The binder covered a mixed surface on an S1 RNA-binding domain-containing protein from Tenacibaculum: a hydrophobic patch formed by a loop, strands and a short helix, flanked by polar strand residues and an arginine-bearing loop. The binder was a 125-residue nanobody. All structures and binding outcomes described here were computed, not measured.

Target sequence: MTNKRTIANWEKLKLEIQIGDILYGEVFKVEPYGVYVDINKDFYGIVLAPYIGKRNISLDEFPKLGEKLKVMVIHFSEFNGEFTYVSLSMKKDDIH

Starting nanobody: QVQLVESGGGSVQAGGSLRLSCAASGTTSSVKIYGWFRQAPGKEREGVAALLLPIGEPYYADSVKGRFTVSLDNAKNTVYLQMNSLKPEDTALYYCAATDSLTTDFLDVSSYNYWGQGTQVTVSA

Backbone model:
């Protein structure tokens, strides 16, 4: 299988989308700290819990597996170069 | 058991910078989140920054976003808080904290199990 999560493809992605862009994606993984979103790119996104609605949001209020989301790109997460994803928000003020 | 020791506090004029360090020891491999908190006189302890280790993501209080940066040196088991563009309102006793549990609120005092003794930061006008 060809690994599409390469440095070259990450740099290409950063040319294709920008901070503030609105994307649509589907939740494929739910964790206490946030939800993972398939955005139809070589890299996935994550909506951290405080970016779902409010800082102290409960797990019961998280989007569910398979739910389709409207999201906004808030930054490109490249921590230590090892864990690479698009950071997303679904807060009402961000996705209007 | 995780032990945390802060250092790097001091006095600085407004607009200046300081870097705080938090040396972690003990069962640090179990830590999921490192946090920085602060407490000004007469106020409650508040969350400043967190580093979410499962995904390497920092999270910041709105009051410090863009000015403060949290980072981790794995080789030294040391967490840093780089504080730039300091304001008198940043004056406080700063605490390093850690938790071995995942949580939905990264800046909640009650989410953290392990605490350092604190290091004083004083910002004069």
């Amino acid at each position: 299988m060809t690994n599409k999560r390469t440095i070259a493809n990450w740099e290409k992605l950063k040319l294709e989308i920008q901070i503030g862009d609105i994307l649509y994606g589907e939740v494929f993984k739910v964790e206490p700290y946030g939800v993972y979103v398939d955005i139809n790119k070589d890299f996935y996104g994550i909506v951290l819990a405080p970016y779902i609605g409010k800082r102290n949001i409960s797990l019961d209020e998280f989007p569910k597996l398979g739910e389709k989301l409207k999201v906004m790109v808030i930054h490109f997460s490249e921590f230590n170069g090892e864990f690479t994803y698009v950071s997303l928000s679904m807060k009402k003020d961000d996705i209007h | 058991q995780v032990q945390l020791v802060e250092s790097g506090g001091g006095s600085v004029q407004a607009g200046g910078s300081l870097r705080l360090s938090c040396a972690a020891s003990g069962t640090t491999s179990s830590v999921k989140i490192y946090g920085w908190f602060r407490q000004a006189p007469g106020k409650e302890r508040e969350g400043v920054a967190a580093l979410l280790l499962p995904i390497g993501e920092p999270y910041y209080a709105d009051s410090v976003k863009g000015r403060f940066t949290v980072s981790l040196d794995n080789a030294k088991n040391t967490v840093y808080l780089q504080m730039n563009s300091l304001k008198p309102e940043d004056t406080a006793l700063y605490y390093c904290a850690a938790t071995d549990s995942l949580t939905t609120d990264f800046l909640d005092v009650s989410s953290y199990n392990y605490w350092g003794q604190g290091t004083q930061v004083t910002v004069s006008a």

Residues are numbered sequentially along each chain, not by an antibody scheme. At the start, the nanobody's CDR2 loop lay across target Tyr33, Ile46, Leu48 and Tyr85, while CDR3 reached from target Pro32 and Tyr33 to Arg55 and Phe62. Each round made replacements in the reference, the best nanobody up to that point.

## Round 1: p.Ile55Trp

Binder Ile55, in CDR2, lay against target Tyr33, Ile46 and Tyr85. The predicted affinity of the p.Ile55Trp variant came out behind that of the reference, and isoleucine stayed. Tryptophan kept Tyr33 and Tyr85 but exchanged Ile46 for target Thr84, while binder Leu52 and Pro54 lost Tyr33. The bulky ring probably displaced its neighbours in the loop.

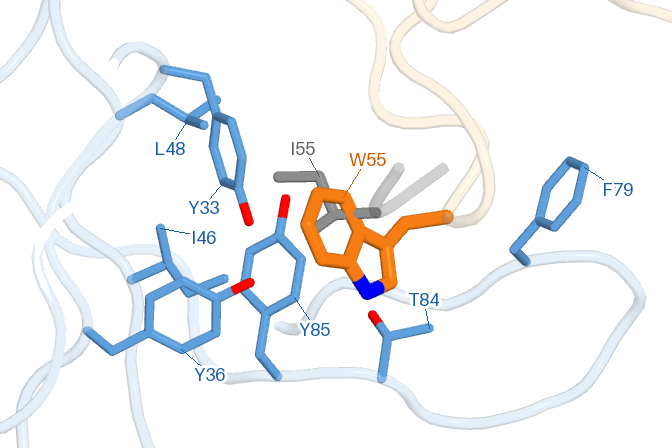
The p.Ile55Trp site, with the old side chain in gray, the new one in orange and target residues, including Tyr33, Ile46, Thr84 and Tyr85, in blue. These views use one predicted model apiece and draw its polar contacts as dashes; the text counts only contacts that most of the models share.

## Round 2: p.Thr104Leu

In CDR3, Thr104 touched target Pro32, Leu59 and Phe62 and hydrogen-bonded to the backbone of target Ile57. The p.Thr104Leu replacement was predicted to strongly disfavor complex formation and was discarded. The variant could not be placed reliably on the target. Leucine is larger and lacks a hydroxyl, so crowding and a lost hydrogen bond were both plausible causes.

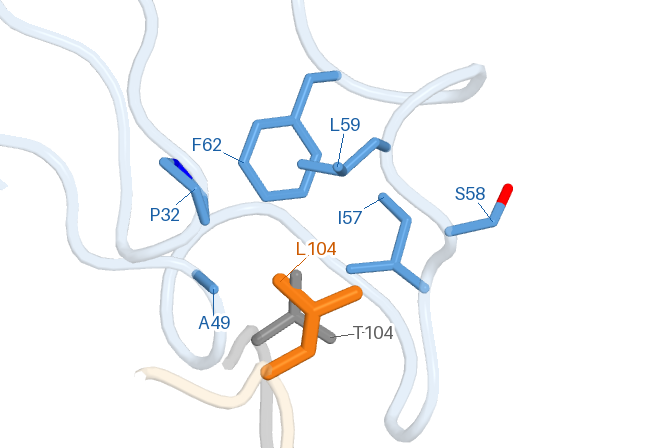
The p.Thr104Leu site with target Pro32, Ile57, Leu59 and Phe62.

## Round 3: p.Tyr59Gln

Tyr59 of CDR2 rested on the target's helical Pro50 and Tyr51. Judged against the reference, p.Tyr59Gln conferred greatly diminished predicted binding, so tyrosine was retained. No dependable binding geometry emerged. A flexible amide presumably could not supply the broad face that an aromatic ring offers to proline and tyrosine.

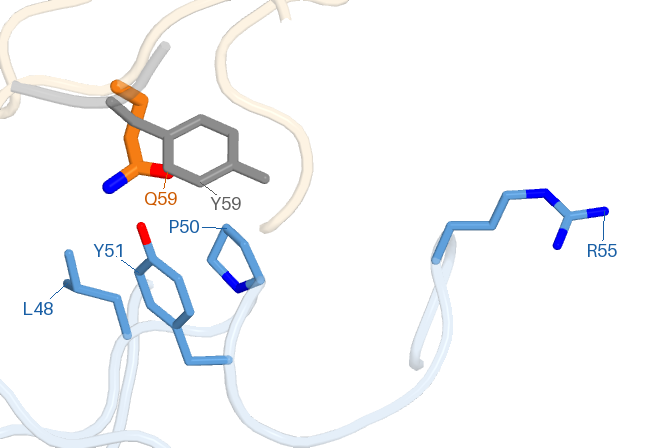
The p.Tyr59Gln site with target Leu48, Pro50, Tyr51 and Arg55.

## Round 4: p.Thr103Val

Thr103 of CDR3 only grazed target Pro32 and Tyr33. The p.Thr103Val variant was predicted to bind the target better and became the reference. Valine made the same marginal contacts, which left the gain unexplained. Exchanging a hydroxyl for a methyl group may have suited the edge of the hydrophobic patch or the shape of the binder loop.

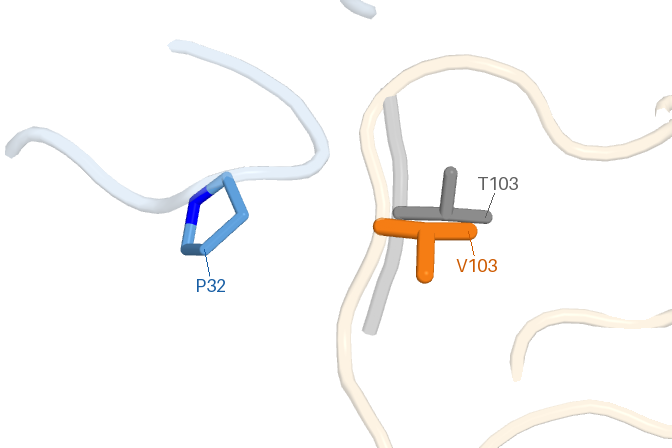
The p.Thr103Val site beside target Pro32.

## Round 5: p.Val103Asp

The new binder Val103, at the fringe of target Pro32 and Tyr33, was changed to aspartate. Computed affinity for p.Val103Asp showed a steep decline from the reference, and valine stayed. Aspartate made no persistent target contact, and binder Thr104 lost Pro32. A charge is costly to desolvate beside nonpolar groups, and this one may have shifted the loop.

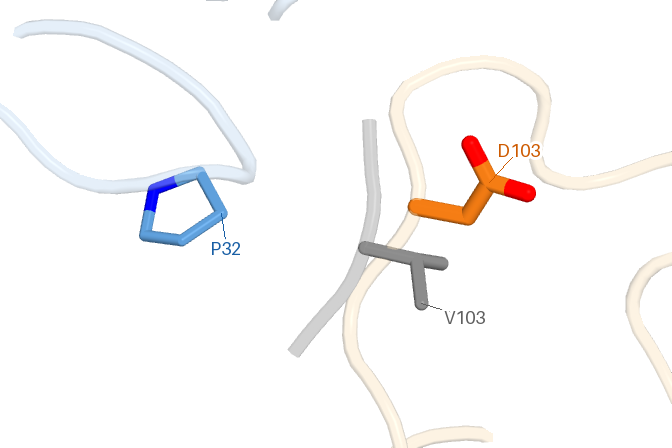
The p.Val103Asp site beside target Pro32.

## Round 6: p.Leu52Ile/p.Leu107Phe

The binder was altered by p.Leu52Ile/p.Leu107Phe, where Leu52 of CDR2 had touched target Tyr33 and Leu107 of CDR3 had touched target Arg55. Its modelled grip was thereby tightened, and both replacements entered the reference. Each new residue kept its predecessor's partner. Isoleucine may have fitted the tyrosine ring better, and phenylalanine can stack against arginine, but neither replacement was tested alone, so neither could be credited.

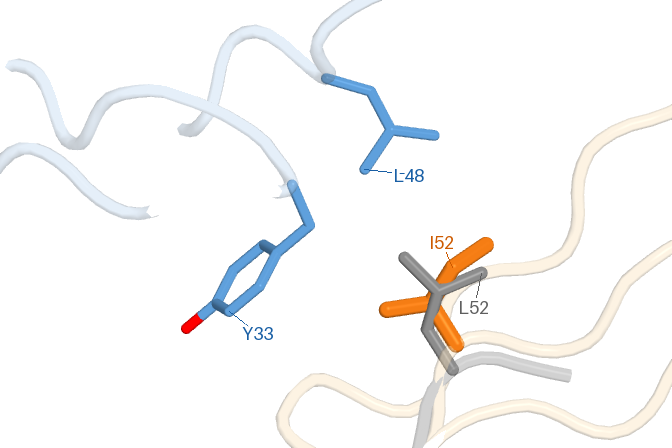
The p.Leu52Ile site with target Tyr33 and Leu48.

## Round 7: p.Gly56Tyr

Gly56 of CDR2 made only glancing contact with target Phe79. The predicted affinity of the p.Gly56Tyr variant came out about even with the reference, which therefore kept glycine. Tyrosine did settle against Phe79. Any benefit of that contact may have been offset by the loss of glycine's backbone freedom.

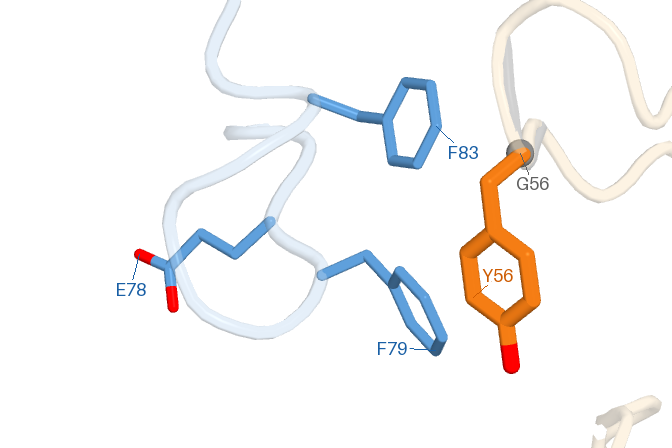
The p.Gly56Tyr site with target Glu78, Phe79 and Phe83.

## Round 8: p.Tyr59Val

In the current reference, binder Tyr59 contacted target Leu48, Pro50, Tyr51 and Arg55. In the model, p.Tyr59Val heavily disfavored complex formation, and it was dropped. Valine merely brushed Leu48 and Pro50. Binder Asp105, Phe106 and Phe107 each lost a packing contact, although binder Ile52 gained Leu48 and Phe107 gained a backbone hydrogen bond to Arg55. The short side chain probably left a gap that also unsettled CDR3.

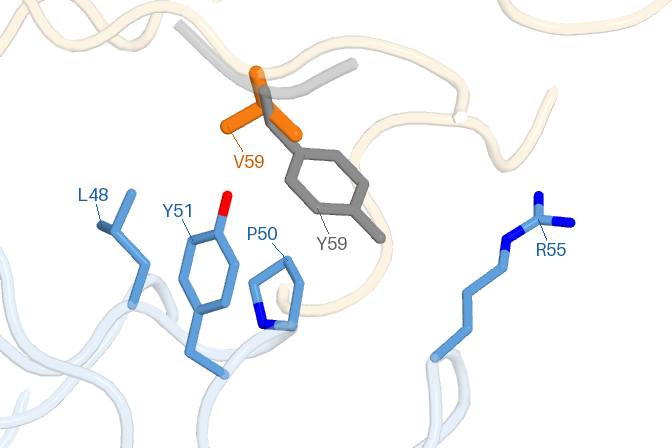
The p.Tyr59Val site with target Leu48, Pro50, Tyr51 and Arg55.

## Round 9: p.Tyr59Ile

Binder Tyr59, with the same target partners, was next changed to isoleucine. Relative to the reference, p.Tyr59Ile conferred much weaker predicted binding and was not kept. Isoleucine scarcely reached target Leu48, and binder Pro54, Asp105 and Phe106 parted from target Tyr33, Asn56 and Leu48, respectively. Hydrophobicity alone apparently could not replace the ring's length and flatness.

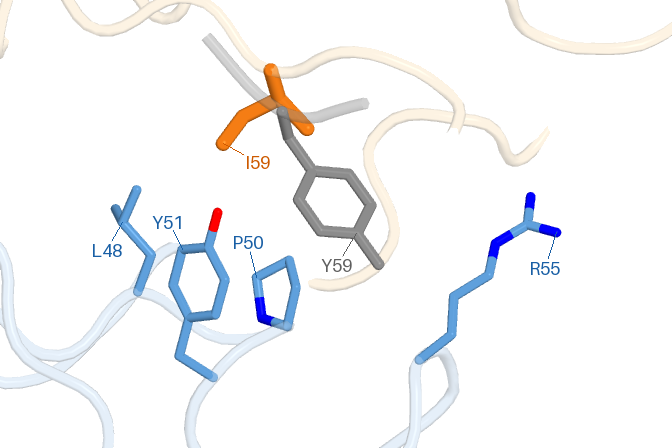
The p.Tyr59Ile site with target Leu48, Pro50, Tyr51 and Arg55.

## Round 10: p.Ile52Tyr

Binder Ile52 sat against target Tyr33. The p.Ile52Tyr variant was predicted to bind far worse, leaving the reference unchanged. Its placement was too uncertain for contacts to be assigned. Since both leucine and isoleucine had been accommodated here, the long, rigid tyrosine probably exceeded the available space.

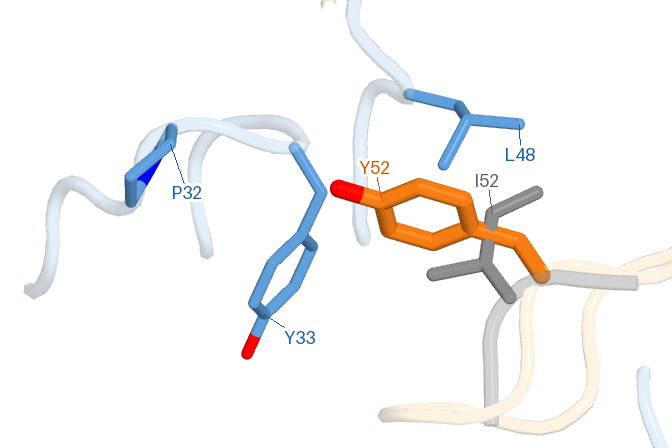
The p.Ile52Tyr site with target Pro32, Tyr33 and Leu48.

## Round 11: p.Leu102His

Leu102 of CDR3 leaned on target Pro32 and Tyr33. Computed affinity for p.Leu102His showed an improvement over the reference, and the replacement was carried forward. Histidine retained only Pro32, but in CDR2, Ile52, Leu53 and Pro54 gained contacts with target Leu48, Phe79 and Phe83, respectively. The benefit may thus have been indirect, with the change beside Tyr33 letting the other loop seat more fully.

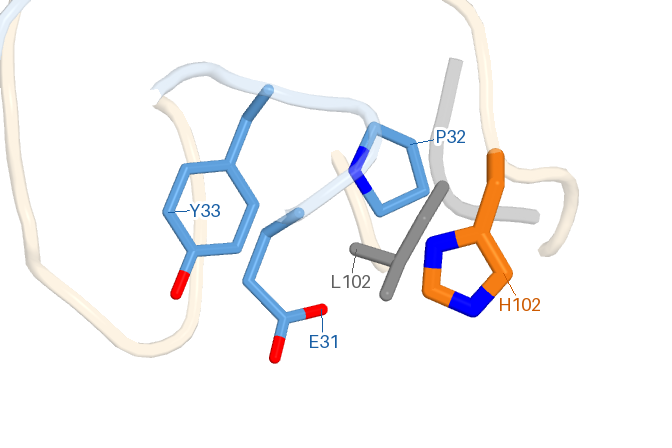
The p.Leu102His site with target Glu31, Pro32 and Tyr33.

## Round 12: p.Thr104Ser

The binder was altered by p.Thr104Ser, at the residue that bonded to the target Ile57 backbone and touched target Leu59 and Phe62. Its predicted grip stayed much as it was, and the reference kept threonine. Serine preserved the hydrogen bond and the Phe62 contact but lost Leu59, with some repacking elsewhere around target Tyr33 and Leu48. Together with the leucine result, this suggested that small size and a hydroxyl mattered more than threonine's methyl group.

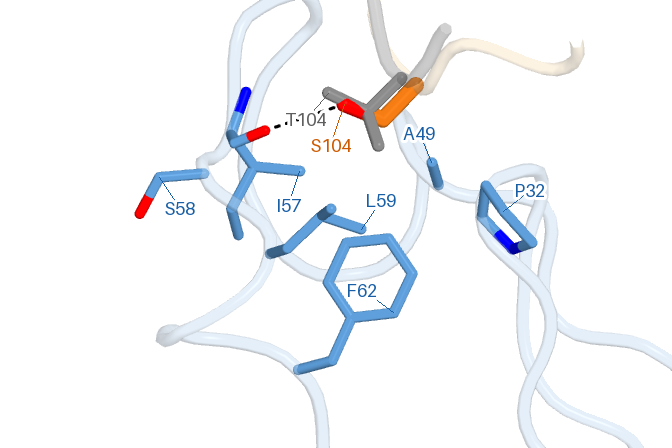
The p.Thr104Ser site with target Ile57, Leu59 and Phe62.

## Round 13: p.Phe106Val

Phe106 of CDR3 spanned target Tyr33, Leu48 and Pro50. The modelled affinity of the p.Phe106Val variant fell far behind the reference, and it was set aside. Valine reached only Pro50. Other binder residues rearranged, with Ile52 trading Tyr33 for Pro50, and Leu53 and Pro54 losing target Phe79 and Phe83. Valine seemed too small to cover the hydrophobic patch.

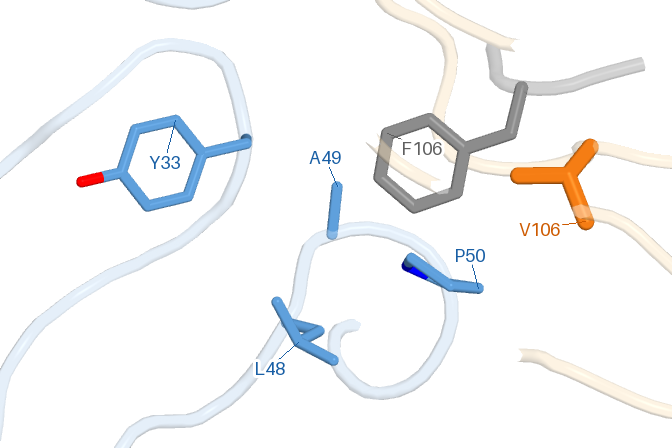
The p.Phe106Val site with target Tyr33, Leu48, Ala49 and Pro50.

## Round 14: p.Thr104Ser/p.Asp105Glu

Binder Thr104 bonded to the target Ile57 backbone, while its neighbour Asp105 touched target Asn56 and formed a salt bridge with target Arg55. The p.Thr104Ser/p.Asp105Glu pair was predicted to disfavor complex formation and was not adopted. Both the hydrogen bond and the salt bridge disappeared, leaving serine on target Phe62 and glutamate on Asn56. Because serine alone had been neutral in this reference, the longer glutamate was the likely cause, by itself or in combination with serine.

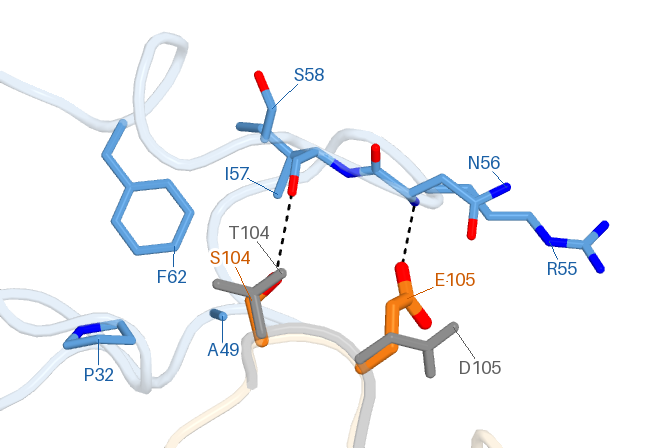
The p.Thr104Ser/p.Asp105Glu sites with target Arg55, Asn56, Ile57 and Phe62.

## Round 15: p.Phe106Met

Binder Phe106, lying on target Tyr33, Leu48 and Pro50, was changed to methionine. Judged against the reference, p.Phe106Met conferred diminished predicted binding, and phenylalanine stayed. Methionine held Leu48 and Pro50 but not Tyr33. The loss was smaller than with valine, consistent with a longer side chain filling more of the space vacated by the ring.

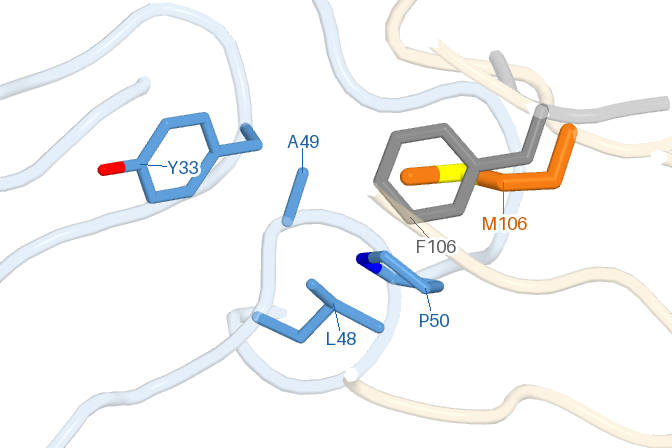
The p.Phe106Met site with target Tyr33, Leu48, Ala49 and Pro50.

## Round 16: p.Tyr59Ile

This replacement was repeated in the reference carrying His102, where binder Tyr59 touched target Pro50, Tyr51 and Arg55. The p.Tyr59Ile variant was again predicted to bind far worse and was discarded. Isoleucine only skimmed target Leu48, and CDR2 lost contacts with target Tyr33, Ile46 and Phe79. The preference for the ring appeared to hold in both backgrounds.

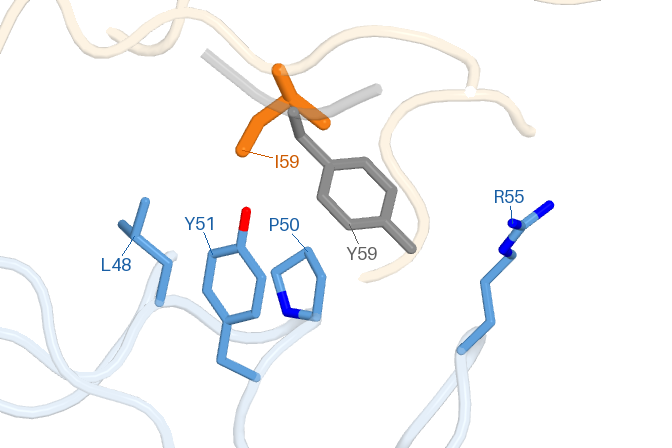
The p.Tyr59Ile site among target Leu48, Pro50, Tyr51 and Arg55.

## Round 17: p.Glu57Val

Glu57 of CDR2 lay along target Leu48 and Tyr85 and hydrogen-bonded to target His75, Ser77, Tyr85 and Ser87. Computed affinity for p.Glu57Val showed a decline from the reference, so glutamate remained. Valine touched target Ile46 and Leu48 but made none of those bonds, and binder Ile55 lost its backbone hydrogen bond to Tyr85. The new nonpolar contacts apparently did not repay the loss of this polar network.

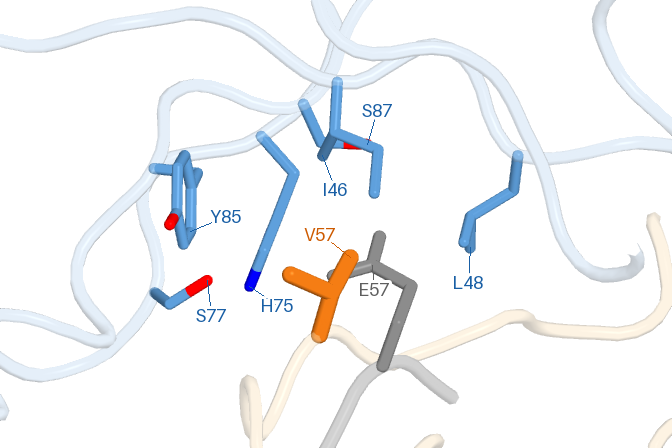
The p.Glu57Val site with target Ile46, Leu48, His75, Ser77, Tyr85 and Ser87.

## Final design and target preferences

The best design was the reference established in round 11, carrying p.Leu52Ile/p.Leu102His/p.Thr103Val/p.Leu107Phe. It was predicted to bind far better than the starting nanobody, and its interface was modelled with confidence.

Final nanobody: QVQLVESGGGSVQAGGSLRLSCAASGTTSSVKIYGWFRQAPGKEREGVAALILPIGEPYYADSVKGRFTVSLDNAKNTVYLQMNSLKPEDTALYYCAATDSHVTDFFDVSSYNYWGQGTQVTVSA

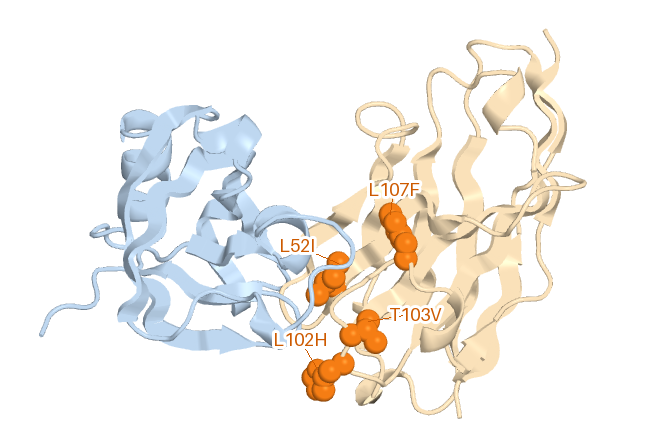
The whole final complex, with the target in pale blue, the binder in pale orange and the side chains that differ from the start as orange spheres.

The predictions favored aromatic rings at two binder positions: Tyr59 against target Pro50 and Tyr51, and Phe106 across target Tyr33, Leu48 and Pro50. Every non-aromatic alternative tried at either fared worse. Around these, they favored three polar anchors on the binder: Glu57 for the target's His75, Ser77, Tyr85 and Ser87, threonine or serine at 104 for the target Ile57 backbone, and the short acid Asp105 for target Arg55.

The predicted gains came from leaving those positions intact and adjusting their surroundings, with histidine at binder position 102, valine at 103, and the pairing of isoleucine at 52 with phenylalanine at 107. The predictions argued against large aromatics at binder positions 52 and 55, where isoleucine suited target Tyr33, and against a negative charge at 103, a bulky nonpolar residue at 104 or a nonpolar substitute for Glu57.